The small subunit of replication factor C from Euryarchaeota is part of the clamp loader, which places the sliding clamp on DNA. The site targeted here was a largely helical surface, with hydrophobic side chains bordered by arginines and aspartates.

Target sequence: MRKAINALQSSAAIEREIEKETIYDMAASVRPDEMRKILDSALGGSFDKARDQLSLLIEKGTFSEEIIKVIHRIIFDLDITNDKKVRLIDRLGETEFRITEGADERIQLDALLAYIALME

The starting design, a 69-residue minibinder: MKKEKEEKEKKKIQAAIVLIYAENGLDEEAVEKELEEIVKENGLDSELARRLQKEVREFYKKYKKEKAS

Modelled complex:
Amino acid sequence: MRKAINALQSSAAIEREIEKETIYDMAASVRPDEMRKILDSALGGSFDKARDQLSLLIEKGTFSEEIIKVIHRIIFDLDITNDKKVRLIDRLGETEFRITEGADERIQLDALLAYIALME
Amino acid sequence: MKKEKEEKEKKKIQAAIVLIYAENGLDEEAVEKELEEIVKENGLDSELARRLQKEVREFYKKYKKEKAS
């Protein structure tokens, strides 16, 4: 067993600094199951529920880039038709492009959820 | 029954308004014009749509004001 593991645990100041960085990394990232719940709410036609859930991620400090990456990753696993997957991927790319060009991140992410809620 | 139908229409209108803002930004005149067309084409409650549009506008104005501060 590496003695470096024990040294990290015995150094409270260093351990606290490592824990802070880990918490910030976890707060900047969203788990796929969290994002899946939001997308399922929107797919069920509940835009307002999906928006409220998205608000919680944003309040935690999650970046729009991370939200977009996770959505892109899980689209392929959604229980929807291939036509809907293609349309969603296209809209997601549009959302990302608009944000990169300086569009309001909150409006564009809300609009992505609204698009999903209206897809049927 | 009446309440359930009203809530479903409200959700559709809210989603449509947000999409219109995403296309037009906070250009109020463009948003109102496009919303009126959607209301007519889909037979939606125009008074409800107008009320919801004001609510969405205020939400994003408040958000942008806080972000700019």
């Amino acid at each position: 067993m590496r003695k470096a593991i024990n040294a990290l645990q015995s150094s409270a100041a260093i351990e606290r600094e490592i824990e802070k960085e880990t918490i910030y990394d976890m707060a900047a990232s969203v788990r796929p199951d969290e994002m899946r719940k939001i997308l399922d709410s929107a797919l069920g036609g509940s835009f307002d529920k999906a928006r409220d859930q998205l608000s919680l991620l944003i309040e935690k400090g999650t970046f729009s880039e991370e939200i977009i990456k996770v959505i892109h990753r899980i689209i392929f696993d959604l229980d929807i038709t291939n036509d809907k997957k293609v349309r969603l991927i296209d809209r997601l790319g549009e959302t990302e492009f608009r944000i990169t060009e300086g569009a309001d991140e909150r409006i564009q992410l809300d609009a992505l959820l609204a698009y999903i809620a209206l897809m049927e | 029954m009446k309440k359930e139908k009203e809530e479903k229409e409200k959700k559709k209108i809210q989603a449509a308004i947000v999409l219109i803002y995403a296309e037009n930004g906070l250009d109020e005149e463009a948003v109102e014009k496009e919303l009126e067309e959607i209301v007519k084409e889909n037979g939606l409650d125009s008074e409800l749509a107008r009320r919801l549009q004001k609510e969405v506008r205020e939400f994003y104005k408040k958000y942008k004001k806080e972000k700019a501060s």

All structures and binding effects described here were predicted by computer, not measured in experiments.

At the start, the binder's first helix laid K12, A15, V18 and L19 across a patch including the target's F47, A111, A114, Y115 and L118. Binder A22 made a backbone hydrogen bond to target Q108, and binder E23 formed salt bridges with target R91 and R98. From the binder's third helix, F59 and Y63 rested on target R106, while Y60 met target I107 and D110. Each design was compared with the baseline, meaning the best design up to that point.

## Design 1: Y21L and L26M

Pairing Y21L in the first helix with L26M in a loop was predicted to be very damaging. Both original residues had only grazed target I107, yet the variant could not be placed reliably on the target. Such light contacts did not explain the result, and the starting design remained the baseline.

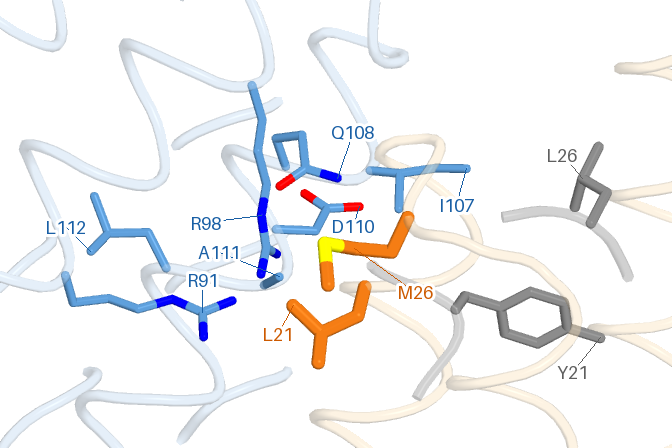
Y21L and L26M overlaid on the earlier pose near target I107 and Q108, with old side chains in gray, new ones in orange and target residues in blue. These views use one predicted model apiece and draw its polar contacts as dashes; some don't hold up in repeat predictions, and the text doesn't count them.

## Design 2: A16G and F59I

A16G in the first helix and F59I in the third were together computed to be strongly unfavorable, and both were dropped. Position 16 still brushed target L118, but isoleucine lost the phenylalanine's packing against target R106. Binder Y60 also let go of target I107 and D110, with binder Y63 taking over the hydrogen bond. Glycine and branched isoleucine can both weaken a helix, so either could have contributed.

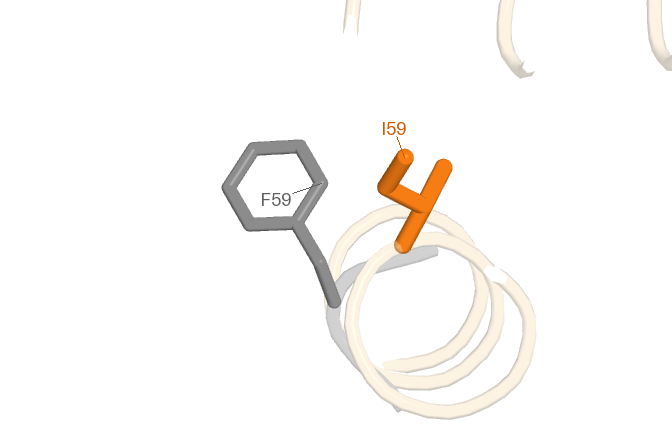
F59I, with the old binder superimposed on the new pose.

## Design 3: K11N and F59Y

With K11N and F59Y, the modelled interface improved. Lysine 11 had only skimmed the target, whereas asparagine packed against target S46 and hydrogen-bonded to the backbone of F47 and D48. Tyrosine 59 leaned on target R51 and hydrogen-bonded to R106, and binder Q14 gained contact with target F47. Both substitutions added hydrogen bonds, so neither could take sole credit. The pair entered the baseline.

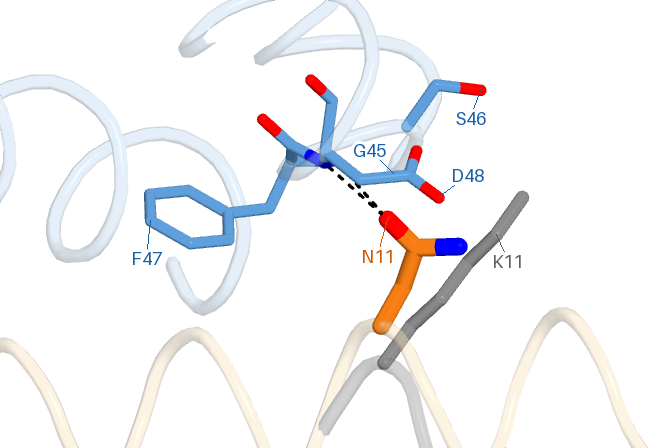
K11N beside target G45, S46, F47 and D48.

## Design 4: K12Y and A15Y

Two first-helix tyrosines, K12Y and A15Y, were expected to hurt badly and were not kept. Both original residues had touched target L118, and A15 also nestled against target F47 and A114. No dependable binding arrangement emerged afterward, perhaps because a tyrosine ring could not fit in the alanine's space, although neither substitution was tested alone.

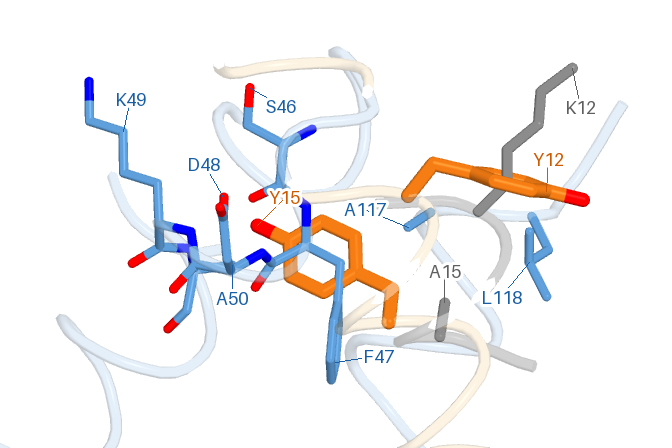
K12Y and A15Y overlaid on the earlier pose, near target F47, A117 and L118.

## Design 5: N11Q and K64R

N11Q with K64R was predicted to be tolerated, with no clear gain. Glutamine preserved the hydrogen bonds to the target backbone and added one to target D48. In the third helix, arginine turned a glancing contact with target D104 into a salt bridge. Exposed polar interactions compete with water, which may be why these additions counted for little. The baseline kept N11 and K64.

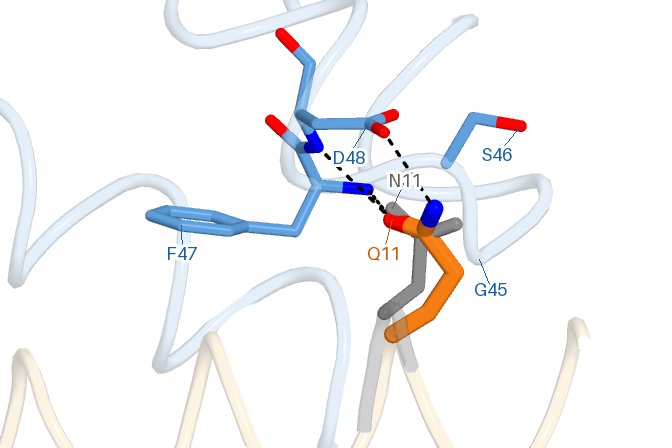
N11Q alongside target S46, F47 and D48.

## Design 6: Y60N

The modelled interface deteriorated sharply with Y60N, which was discarded. Tyrosine had packed against target I107 and D110 and hydrogen-bonded to the latter. With asparagine, the binder's placement became uncertain. Asparagine can form hydrogen bonds too, but it probably lacked the reach and packing surface needed here.

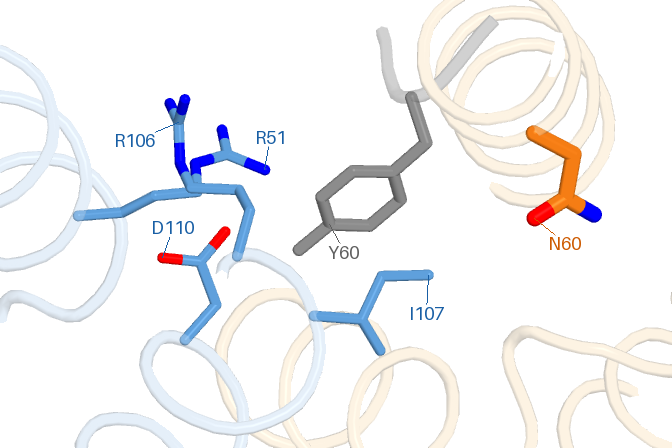
Y60N overlaid on the earlier pose, with target R51, R106, I107 and D110.

## Design 7: Y63H

Y63H was computed to be highly unfavorable, so tyrosine stayed. Histidine did not maintain the contact with target R106, and binder Y59 lost its hold on target R51 and R106 as well. The larger tyrosine ring may have steadied this part of the third helix against the arginine.

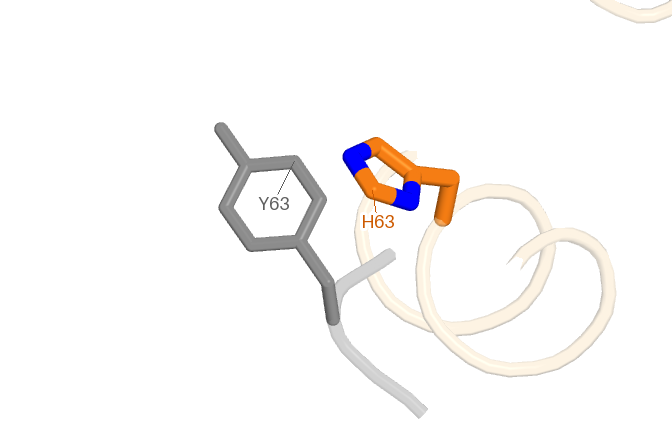
Y63H, with the old binder aligned to the new pose.

## Design 8: Y59R

Y59R was predicted to be advantageous and joined the baseline. Arginine gave up the hydrogen bond to target R106 but still packed against R51 and formed a salt bridge with target D52. That pairing apparently outweighed the cost of bringing a positive charge close to target R51.

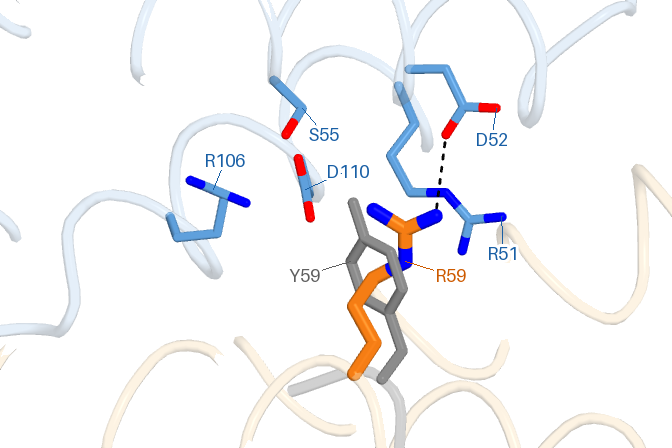
Y59R among target R51, D52, S55 and R106.

## Design 9: R59Y and Y63L

The reversal R59Y, combined with Y63L, was expected to hurt considerably. Position 59 lost target R51 and D52, position 63 lost target R106, and neither found a lasting new partner. Tyrosine 59 had made contacts when Y63 was present, suggesting that it depended on this neighbor. The baseline was unchanged.

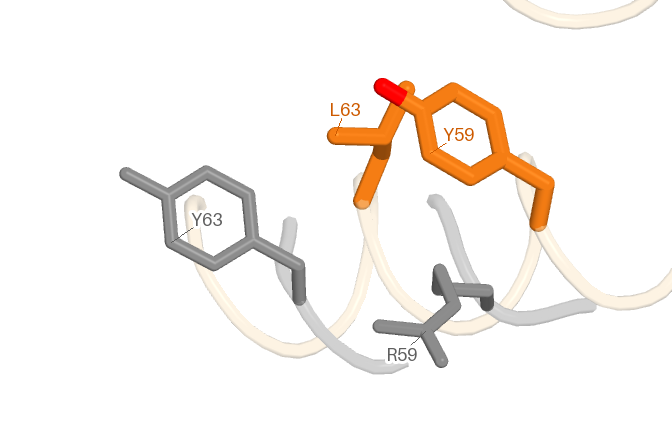
R59Y and Y63L, with the old binder superimposed on the new pose.

## Design 10: L19M and E66R

Together, L19M and E66R were computed to be very unfavorable, and neither was retained. Methionine kept the leucine's contacts with target A114 and Y115 but lost A111. Position 66, in the third helix, had no consistent target contact before or after. A poorer hydrophobic fit was possible, but the pair could not establish that.

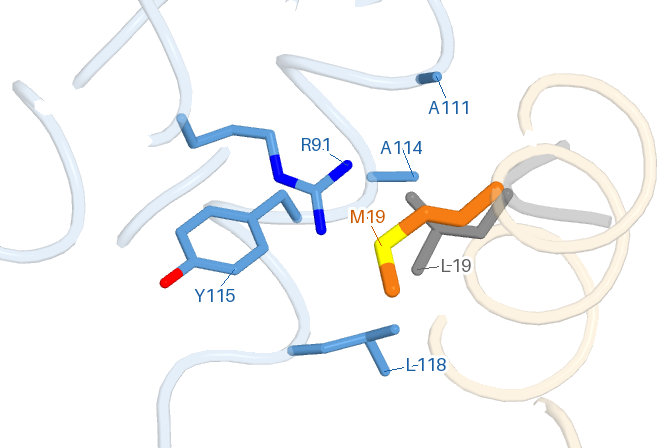
L19M near target A111, A114 and Y115.

## Design 11: Y60W

A larger ring, Y60W, was predicted to be severely damaging and was set aside. In place of the tyrosine's contacts with target I107 and D110, there was no reliable complex. Tryptophan is bulkier and has no hydroxyl, so aromatic character alone seemed insufficient.

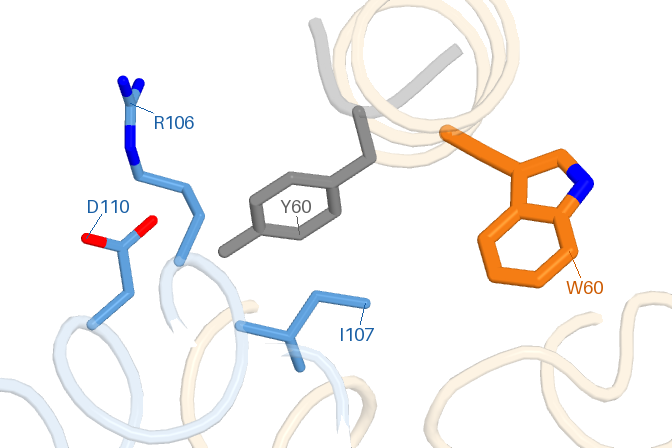
Y60W overlaid on the earlier pose beside target R106, I107 and D110.

## Design 12: Y63L

With Y63L alone, the modelled interface deteriorated greatly, and the baseline kept Y63. Contact with target R106 disappeared, and the first helix also lost contacts with target A111, A114 and Q108. Like histidine, leucine may have been a poor substitute for a broad ring lying against arginine. This substitution could account for much of the loss in design 9.

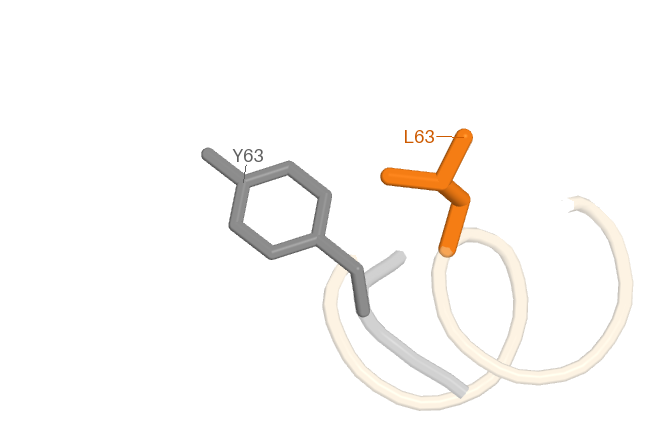
Y63L, with the old binder aligned to the new pose.

## Design 13: K10R

K10R, in the first helix, was computed to be roughly neutral and was not adopted. Lysine had no persistent target contact, and arginine only just reached target D48, consistent with a position at the edge of the interface.

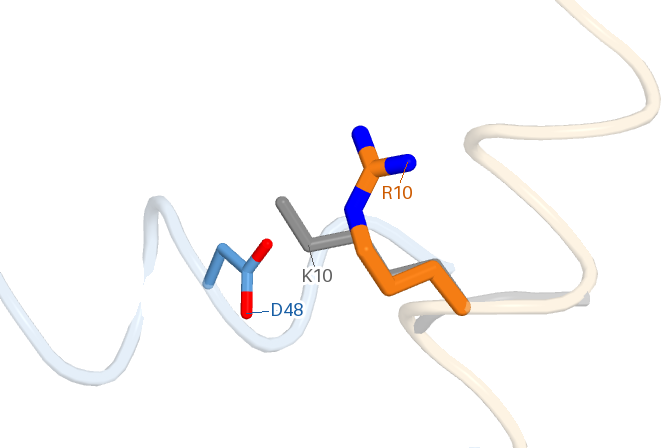
K10R next to target D48.

## Design 14: E66R

On its own, E66R was expected to hurt severely, so glutamate remained. It had made no stable target contact, yet the variant had no trustworthy placement. The contacts offered no explanation, though reversing a charge near an arginine-rich surface might have caused repulsion. The result also meant that design 10 could not be blamed on L19M.

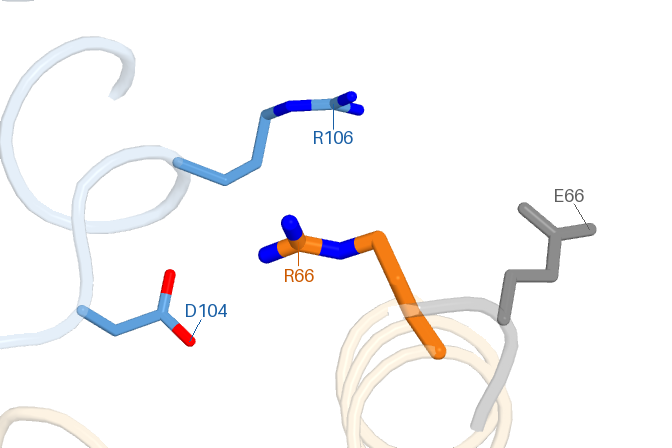
E66R overlaid on the earlier pose, with target D104 and R106.

## Design 15: R59F

Restoring the original phenylalanine with R59F was predicted to be highly damaging, and arginine was retained. The packing against target R51 and the salt bridge to D52 vanished, while binder Y60 lost its packing on target I107 and its hydrogen bond to D110. A purely hydrophobic side chain seemed less suited to this charged corner.

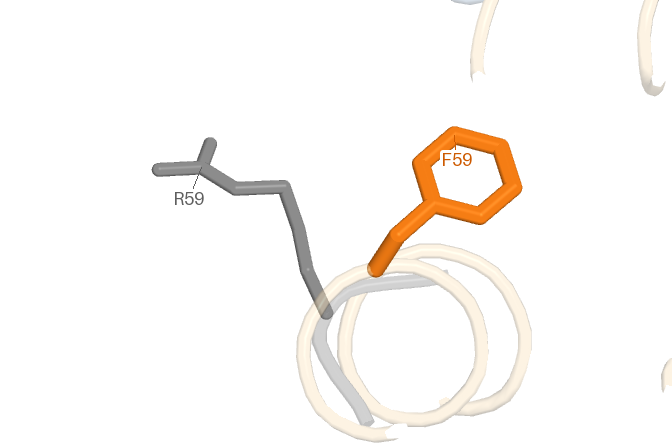
R59F, with the old binder superimposed on the new pose.

## Design 16: Y21F and Y60L

Y21F with Y60L was computed to be strongly unfavorable, leaving the baseline intact. The variant could not be positioned with confidence. Y21 had merely brushed target I107, whereas Y60 had packed against it and hydrogen-bonded to target D110. That made Y60L the likelier cause, though it was not isolated.

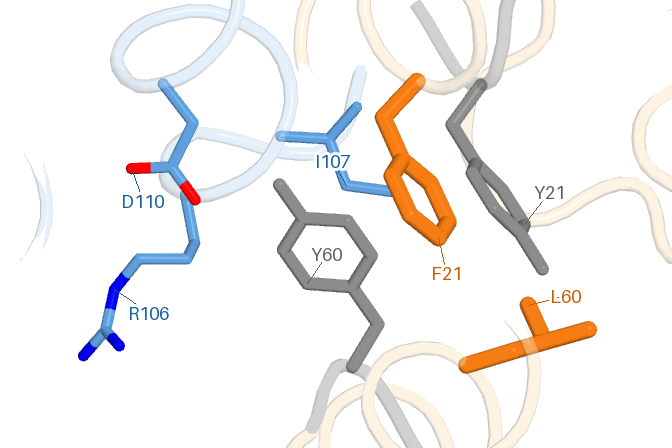
Y21F and Y60L overlaid on the earlier pose near target R106, I107 and D110.

## What this target wants

The best overall was design 8, predicted to be far more favorable than the start. It differed by K11N and F59R, the latter reached by way of tyrosine.

Final sequence: MKKEKEEKEKNKIQAAIVLIYAENGLDEEAVEKELEEIVKENGLDSELARRLQKEVRERYKKYKKEKAS

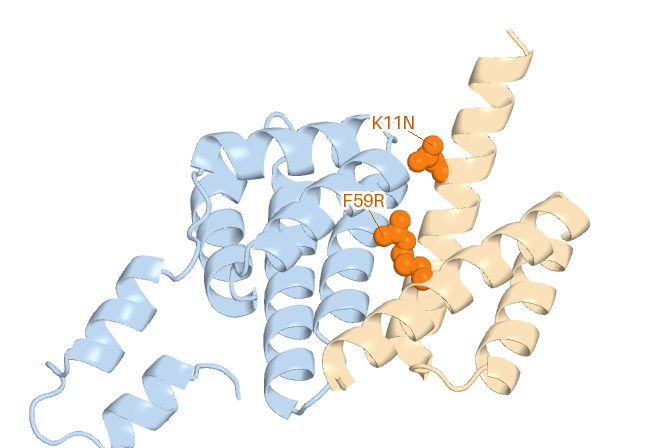
The final complex, with the target in pale blue, the binder in pale orange and the side chains changed by K11N and F59R as orange spheres.

The predictions favored a binder whose first helix covered the target's hydrophobic patch with compact nonpolar residues at 15, 18 and 19. On one side, asparagine or glutamine at binder position 11 hydrogen-bonded to the target backbone at F47 and D48. On the other, binder A22 met target Q108 and binder E23 paired with target R91 and R98, although those two positions, like 18, were never varied.

The clearest predicted preferences lay in the binder's third helix: arginine at 59 to reach target D52, tyrosine at 60 to combine packing on target I107 with a hydrogen bond to D110, and tyrosine at 63 to lie against target R106. The predictions argued against replacing either tyrosine, putting a purely hydrophobic residue at 59, adding bulky rings at 12 and 15 together, or exchanging E66 for arginine, even though that glutamate had no regular partner on the target.